Substitutions in a nanobody against CutA

The target is the bacterial divalent-cation tolerance protein CutA.

Target sequence: MTDAIVVLCTCPDQTRADLLCEQLLNQRLAACINQLSGVTSVYRWQGKVERATEIQLIIKSRQPLFAELQACIQANHPYEVPELLALPVSAGLPAYLDWLNEETA

Starting nanobody, numbered sequentially along the chain: EVQLVESGGGVVQPGRSLRLSCAASGFSIRDYVIHWVRQAPGKGLEWIGNIFPKGVTAYNPSLKSLVTISRDDSTNTLYLQMNSLRAEDTAIYYCARTDPESFDDDNPLAGIDSWGKGTLVTVSS

In silico complex, binder last:
């Protein structure tokens, strides 16, 4: 059983995405982050359906770090309530999971 | 044995700043979530904020603009900087710790396993 998690977080632009990634990696709160550009977010806001182009972060981390990871994102994210969802990893390549643990120690 | 010893309290005039210290022994502060908590006369405990093992800080939203938490790993000491002090900041100030695996961001006080004895801050003209 691994304590690895995948954290989903969206950013409004590349500059913010790069800043968050740098902060999370430098503090060893994440081992790897995918940045997916060209993401269209469609959501209901104040009674209307809205659209925005965003960057989707897929953050590889560990469950014990989530509270600190959340605090780091909240301090650096432009939204008051950013998308921040943790999904447990049910299984993974053992060598990859070992690397994840090492890079977030 | 785990110990947390606060210092730096005293009487201070409104509008002034004050820095409190918390000397830790028996453990490394970089391995735990370390909190500042206060209790005003006749009131319950109020969480001020904490510093996480990797150095990220979090604060009570109502106090965020008035306080800064920092630590010095080489001296195993936590600090609380308080600015623009008001009479309502009169309280006993405690440092406390939580095992990172027991931390609950919805209820930061729930997982505290060790407390200091506190230091009294009186804001009085």
């Amino acid at each position: 059983m691994t304590d690895a998690i995948v954290v989903l977080c969206t950013c409004p632009d590349q500059t913010r995405a790069d800043l968050l990634c740098e902060q999370l990696l430098n503090q060893r709160l994440a081992a790897c982050i995918n940045q997916l550009s060209g993401v269209t977010s469609v959501y209901r806001w104040q009674g209307k359906v809205e659209r925005a182009t965003e960057i989707q972060l897929i953050i590889k981390s560990r469950q014990p770090l989530f509270a600190e990871l959340q605090a780091c994102i909240q301090a650096n994210h432009p939204y008051e309530v950013p998308e921040l969802l943790a999904l447990p990893v049910s299984a993974g390549l053992p060598a990859y999971l070992d690397w994840l643990n090492e890079e977030t120690a | 044995e785990v110990q947390l010893v606060e210092s730096g309290g005293g009487v201070v005039q409104p509008g002034r700043s004050l820095r409190l210290s918390c000397a830790a022994s028996g453990f490394s502060i970089r391995d735990y979530v370390i909190h500042w908590v206060r209790q005003a006369p006749g009131k319950g405990l109020e969480w001020i904020g904490n510093i996480f093992p990797k150095g990220v800080t979090a604060y009570n939203p109502s106090l965020k603009s008035l306080v800064t938490i920092s630590r010095d790993d080489s001296t195993n000491t936590l600090y609380l900087q308080m600015n623009s002090l008001r009479a309502e900041d009169t309280a006993i100030y405690y440092c406390a710790r939580t095992d990172p695996e027991s931390f609950d961001d919805d209820n930061p006080l729930a997982g505290i396993d060790s407390w200091g004895k506190g230091t009294l801050v009186t804001v009085s003209s």

All structures and binding outcomes here are computed predictions, not measurements.

Candidate 1 changes the binder's Phe52 to Ile in CDR2 and Phe103 to Met in CDR3. With the starting design as the reference, predicted affinity decreases sharply. In the reference, Phe52 lies against Ala67, Glu68 and Ala71 of a target helix, and Phe103 also rests on Ala67. The candidate has no reliable pose. Flat rings may cover these small alanines better than aliphatic side chains do, but the two substitutions cannot be judged separately.

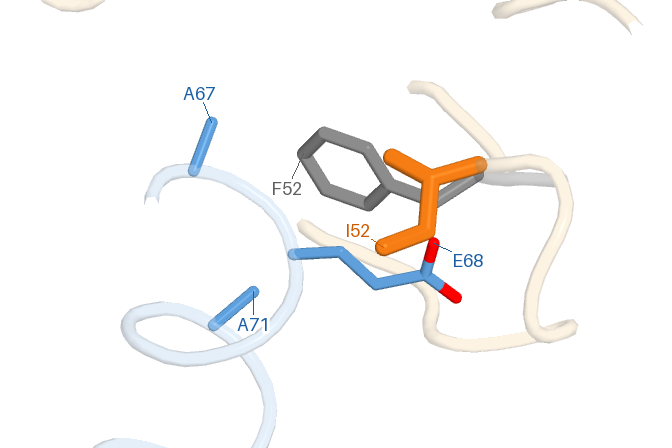
Phe52 to Ile, overlaid on the reference pose, with the old side chain gray, the new one orange and target Ala67, Glu68 and Ala71 blue. Only one of the repeated predictions is pictured each time, with dashes for its possible hydrogen bonds; a bond that most other predictions lack is treated as absent in the text.

Candidate 2, with Lys54 to Leu in CDR2 and Phe103 to Tyr, is expected to bind far less tightly than the reference. Lys54 packs against target Arg28, Leu29, Leu65 and Glu68, and hydrogen bonds to the backbone of Thr104 and Ala105 at the target's C-terminus. Leucine has no polar tip to make those bonds, which may be part of why no convincing complex emerges.

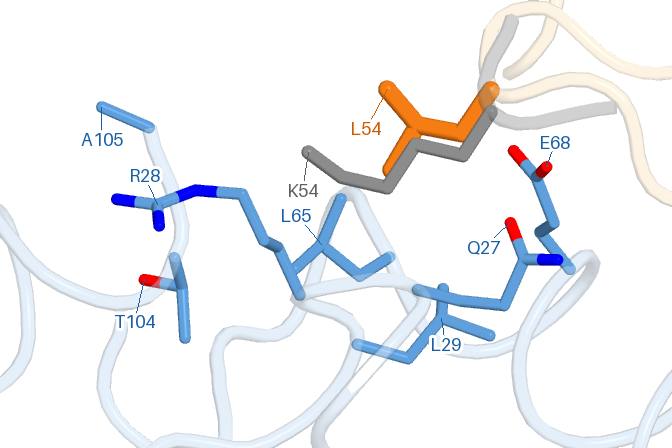
Lys54 to Leu, with target Arg28, Leu29, Leu65, Glu68, Thr104 and Ala105.

In candidate 3 the binder acquires Lys54 to Asn and Gly55 to Pro, and the modelled complex is far less stable. Both original residues make backbone hydrogen bonds to target Glu68. The new pose is uncertain, but proline lacks a backbone NH and constrains the loop, while asparagine is probably too short to reach the target's C-terminus. Either could account for the loss.

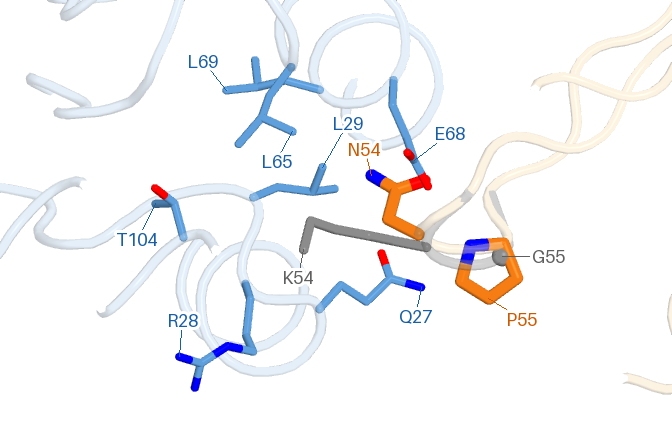
Lys54 to Asn and Gly55 to Pro, overlaid on the reference pose, with target Arg28, Leu29, Leu65, Glu68 and Thr104.

For candidate 4, carrying Phe52 to Met and Phe103 to Tyr, computed association is strongly disfavored relative to the reference. The binder cannot be placed with confidence. Tyrosine retains the ring that meets target Ala67, whereas methionine replaces the ring over Ala67, Glu68 and Ala71 with a flexible chain. Position 52 is the likelier cause on chemical grounds, though this pair does not isolate it.

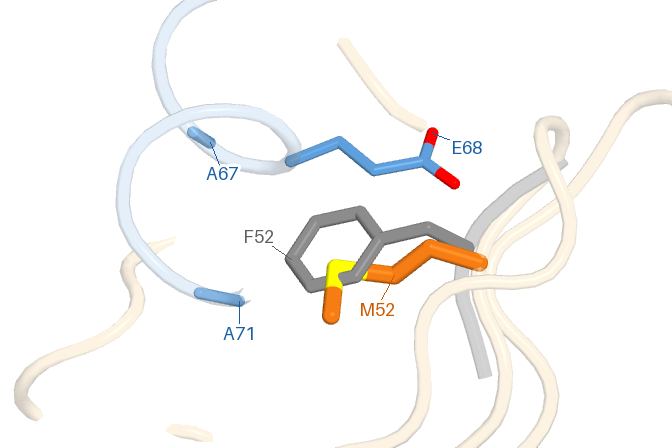
Phe52 to Met, with target Ala67, Glu68 and Ala71.

When the binder carries Lys54 to Tyr and Phe103 to Met, as candidate 5, its predicted affinity falls steeply. There is no dependable pose to inspect. A bulky ring may fit poorly where the slender lysine runs past target Leu29 and Leu65, and the aromatic contact with target Ala67 is removed at the same time. The starting design remains the reference.

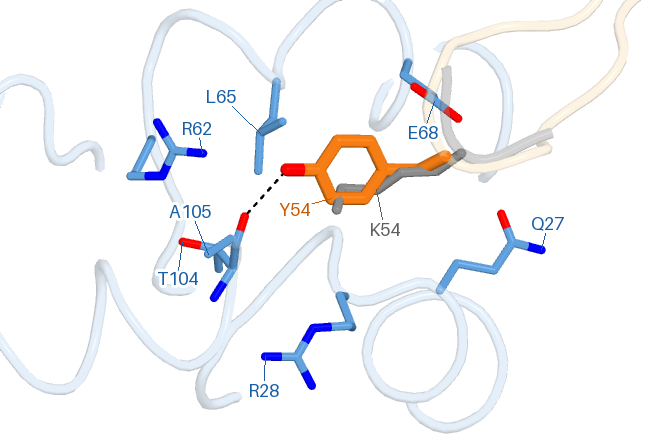
Lys54 to Tyr, with target Arg28, Arg62, Leu65, Glu68, Thr104 and Ala105.

Candidate 6 combines Phe103 to Tyr and Asp105 to His in CDR3, and the calculations indicate that the pair favors complex formation. Tyr103 rests on target Ala67 as phenylalanine does. Where the binder's Asp105 offers only a hydrogen bond to target Gln70, His105 bonds to the backbone of Ala67 and packs against Ala67, Gln70 and Ala71. The binder's Glu101 also gains a contact with target Pro64. Histidine's broader coverage of the helix plausibly helps, although neither substitution is tested alone. Both carry forward in the new reference.

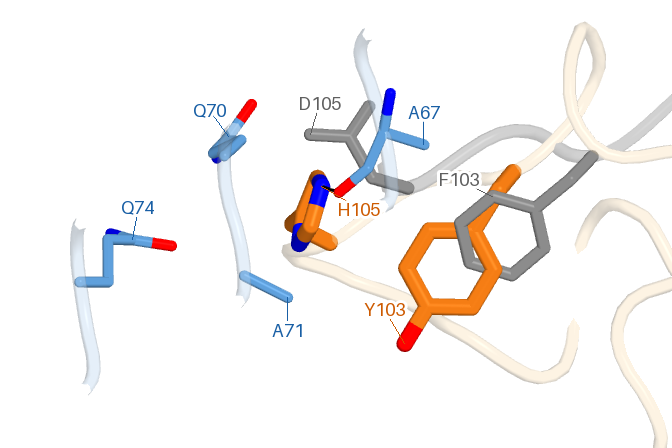
Asp105 to His and Phe103 to Tyr, with target Ala67, Gln70, Ala71 and Gln74.

Following Val56 to Tyr in CDR2, candidate 7, predicted affinity decreases relative to the reference. Tyrosine keeps valine's backbone hydrogen bond to target Glu68 and its packing against Glu68, Ala71 and Cys72, and the binder's Glu101 adds a contact with target Gln63. These contacts do not explain the decline. The larger ring finds no new partner, and Val56 stays.

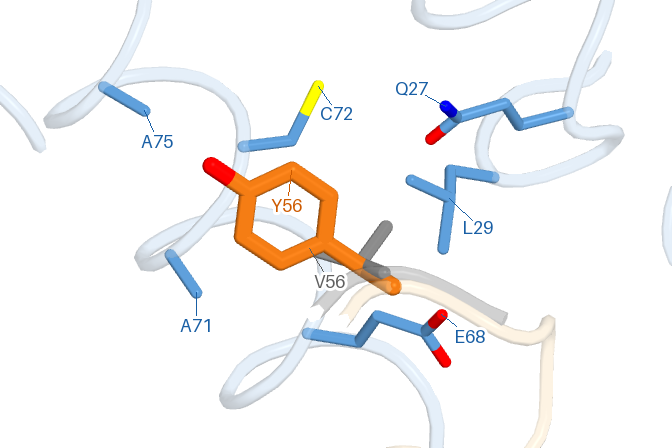
Val56 to Tyr, with target Glu68, Ala71, Cys72 and Ala75.

Candidate 8, the Phe52 to Arg variant, is predicted to bind much less tightly than the reference. No trustworthy pose remains, and here a single substitution is responsible. Target Glu68 might seem to invite a positive charge, but Phe52 also covers the methyl groups of target Ala67 and Ala71. That patch apparently suits a nonpolar ring better than a flexible, charged side chain.

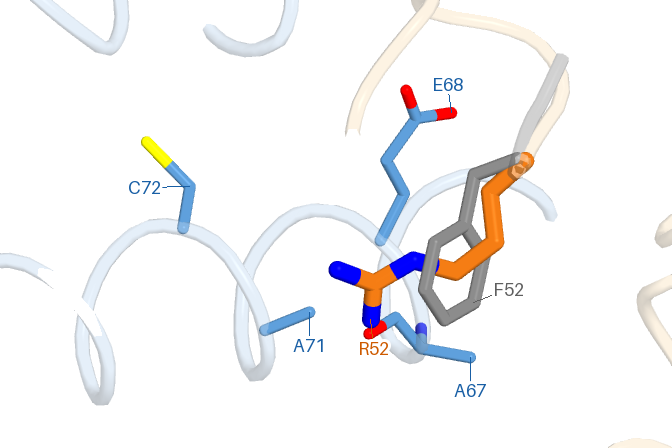
Phe52 to Arg, overlaid on the reference pose, with target Ala67, Glu68, Ala71 and Cys72.

Assuming the binder acquires Tyr103 to Asn, as in candidate 9, the complex is expected to be less stable. Tyrosine packs against target Ala67, while asparagine only grazes it. The short polar side chain seems to lack the reach and surface needed to cover the alanine, and the reference keeps Tyr103.

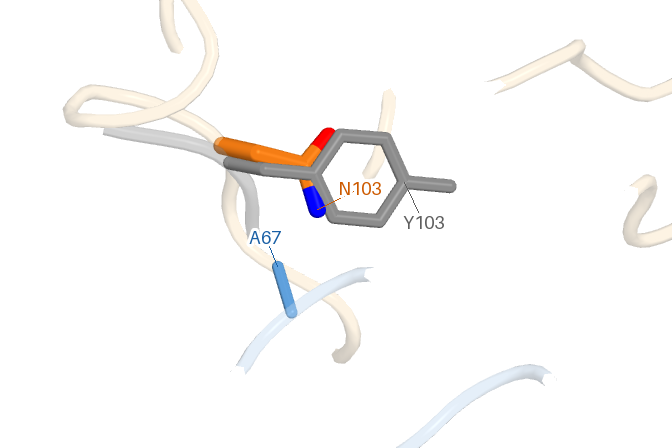
Tyr103 to Asn, with target Ala67.

For candidate 10, with Lys54 to Asn and Val56 to Tyr, modelled association is heavily disfavored relative to the reference. The candidate has no well-defined placement on the target. Tyr56 alone gives a smaller loss and preserves its contacts in candidate 7. The further drop therefore suggests a cost from Asn54, alone or together with the tyrosine, perhaps through losing lysine's bonds to target Thr104 and Ala105.

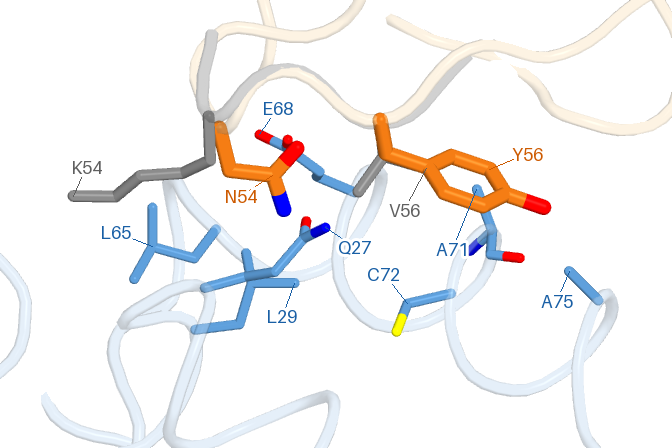
Lys54 to Asn and Val56 to Tyr, overlaid on the reference pose, with target Leu29, Leu65, Glu68, Ala71 and Cys72.

Should the binder carry Phe52 to Ala, as candidate 11 does, its affinity is predicted to fall sharply. A methyl group is unlikely to span target Ala67, Glu68 and Ala71 as the ring does, and no credible pose is found. Since alanine adds neither charge nor bulk, this result and the arginine result together suggest that the ring's own packing is what matters.

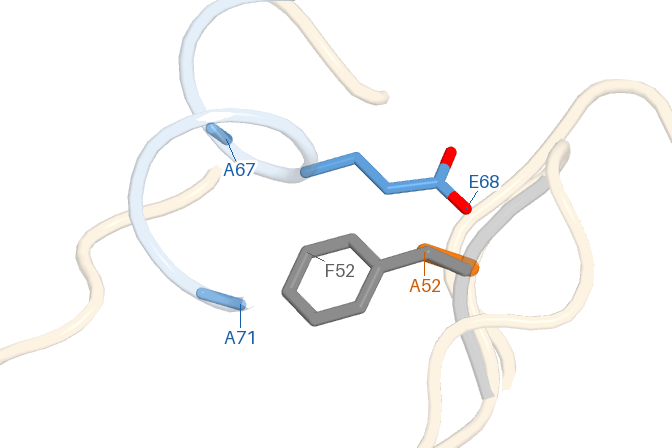
Phe52 to Ala, overlaid on the reference pose, with target Ala67, Glu68 and Ala71.

Candidate 12 changes Pro53 to Met in CDR2, which the calculations indicate favors complex formation. Proline only brushes target Glu68, whereas methionine packs against target Leu65 and makes a backbone hydrogen bond to Glu68. The gain may come both from the hydrophobic side chain and from the backbone NH that proline lacks. Elsewhere, the binder's Glu101 picks up target Gln63, and its Lys54 now sits near the like charge of target Arg62. This candidate becomes the reference.

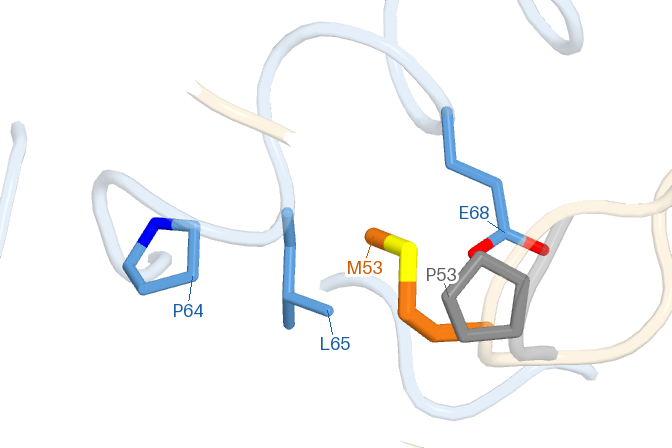
Pro53 to Met, with target Pro64, Leu65 and Glu68.

In candidate 13, following Ile29 to Phe in CDR1 and Glu101 to Leu in CDR3, predicted affinity increases over the reference. The binder's position 29 has no lasting target contact with either side chain. Glu101 touches target Gln63 and Pro64, and Leu101 touches only Gln63, so the contacts do not account for the gain. Removing a charge from the interface or altering loop support might contribute, but neither substitution can be credited alone. Both pass into the new reference.

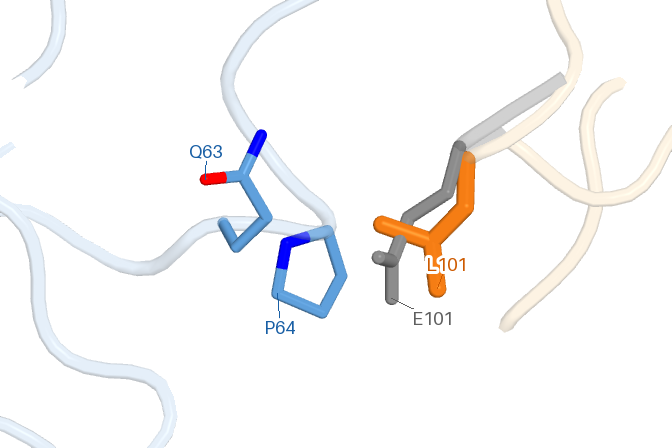
Glu101 to Leu, with target Gln63 and Pro64.

Candidate 14, the Lys54 to Gln variant, is expected to bind about as well as the reference. Glutamine preserves the packing against target Arg28, Leu29, Leu65 and Glu68, along with the backbone bond to Glu68. It hydrogen bonds to the backbone of target Arg28 and Thr104, where lysine uses Thr104 and Ala105, and it removes the like-charge pairing with Arg62. The position therefore seems to need a long, slender side chain with a hydrogen bond donor more than it needs a charge. With no clear gain, the reference keeps Lys54.

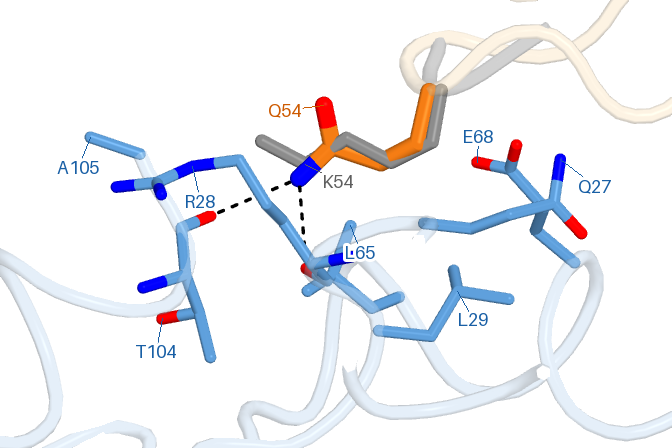
Lys54 to Gln, with target Arg28, Leu29, Leu65, Glu68, Thr104 and Ala105.

Once the binder acquires Phe52 to Asn and Val56 to Lys, in candidate 15, the computed complex is much less stable. In the current reference, Val56 keeps its backbone bond to target Glu68 and packs against that residue alone. The candidate's pose is too uncertain to show whether lysine could pair with the glutamate. Losing the Phe52 ring may be enough to explain the result, so the effect of Lys56 stays unknown.

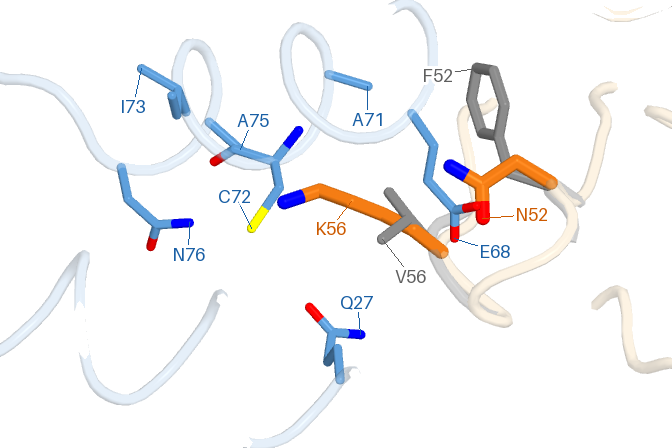
Val56 to Lys and Phe52 to Asn, overlaid on the reference pose, with target Glu68, Ala71, Cys72 and Ala75.

For candidate 16, carrying Lys54 to Thr and Val56 to His, predicted association is greatly disfavored relative to the reference. No reliable arrangement of the two proteins results. Short, branched threonine probably cannot reach the target's C-terminal backbone as lysine and glutamine do. Histidine may add a cost of its own beside target Glu68, as tyrosine does at the same position.

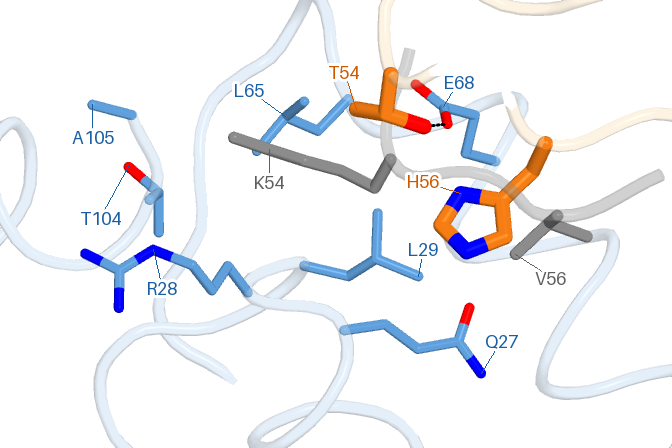
Lys54 to Thr and Val56 to His, with target Arg28, Leu29, Leu65, Glu68, Thr104 and Ala105.

If the binder carries Phe52 to Lys and His105 to Gln, as candidate 17, its modelled affinity falls steeply. In the reference, His105 hydrogen bonds to target Gln70 and the backbone of Ala67, and both original rings lie against Ala67 and Ala71. The candidate replaces both and yields no convincing pose. Given the other results at position 52, this says little about whether Gln105 alone would be tolerated.

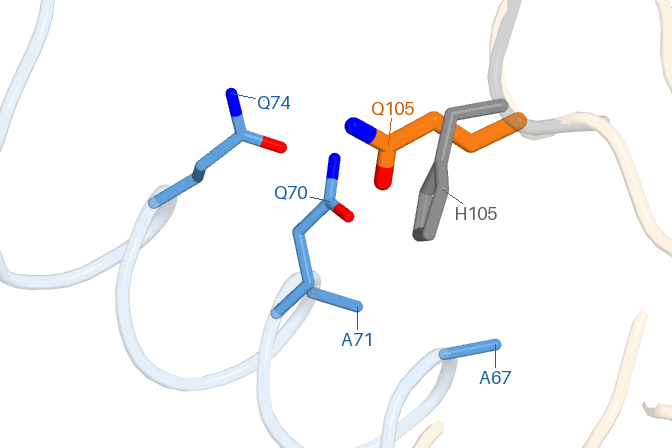
His105 to Gln, overlaid on the reference pose, with target Ala67, Gln70, Ala71 and Gln74.

Candidate 18 pairs Phe52 to Ile with Leu101 to Ile, and the calculations indicate that this strongly disfavors complex formation. Leu101 contacts target Gln63 in the reference, but neither isoleucine can be placed reliably. Ile52 is shared with candidate 1, which fares similarly. This suggests, without isolating the substitution, that hydrophobicity alone cannot replace the ring over target Ala67, Glu68 and Ala71.

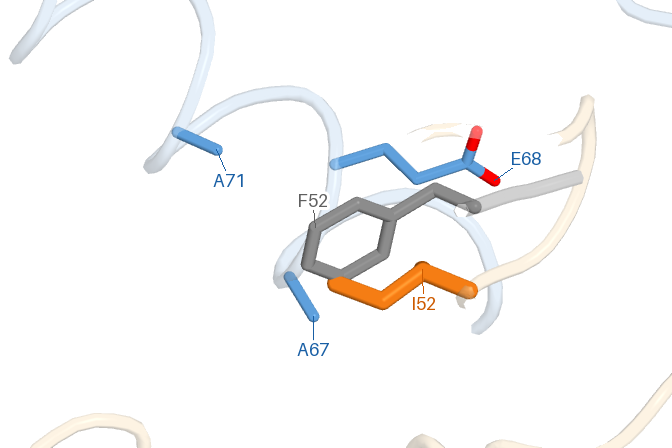
Phe52 to Ile, with target Ala67, Glu68 and Ala71.

The best design overall is candidate 13, which is predicted to bind far better than the start. It carries Ile29 to Phe, Pro53 to Met, Glu101 to Leu, Phe103 to Tyr and Asp105 to His.

Final sequence: EVQLVESGGGVVQPGRSLRLSCAASGFSFRDYVIHWVRQAPGKGLEWIGNIFMKGVTAYNPSLKSLVTISRDDSTNTLYLQMNSLRAEDTAIYYCARTDPLSYDHDNPLAGIDSWGKGTLVTVSS

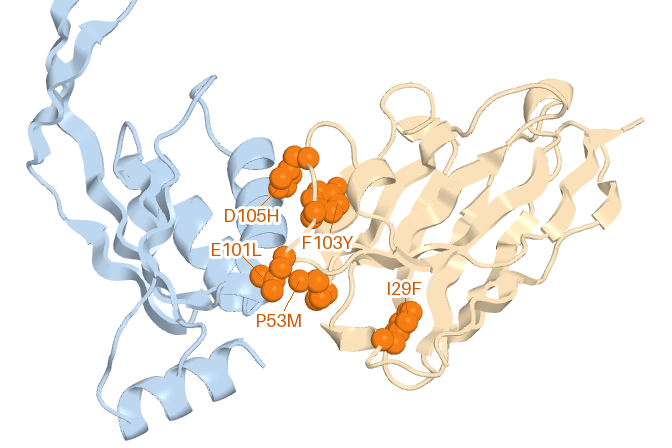
The whole final complex, with the target pale blue, the binder pale orange and the side chains that differ from the start as orange spheres.

The predictions favor a binder that covers the target helix from Gln63 to Ala71 and offers Glu68 backbone hydrogen bonds from CDR2 positions 53 to 56. Within that loop, they favor phenylalanine at 52 over the target's two alanines, methionine at 53 against target Leu65, and compact valine at 56. Position 54 does best with a long side chain with a polar tip, lysine or glutamine, that reaches the target's C-terminal backbone.

In CDR3, the predictions favor an aromatic ring at 103 on target Ala67, and histidine at 105, which both packs against the helix and hydrogen bonds to it. The binder's Pro100 and Leu101 extend the contact to target Pro64 and Gln63, although Leu101 is supported only in combination with Phe29, just as His105 is with Tyr103.

The clearest change to avoid is replacing Phe52, since every candidate that does so suffers a large predicted loss. The predictions also disfavor proline at 53, tyrosine at 56 and asparagine at 103. Short, purely hydrophobic or aromatic side chains at 54 and proline at 55 look unfavorable too, though that evidence comes only from paired substitutions.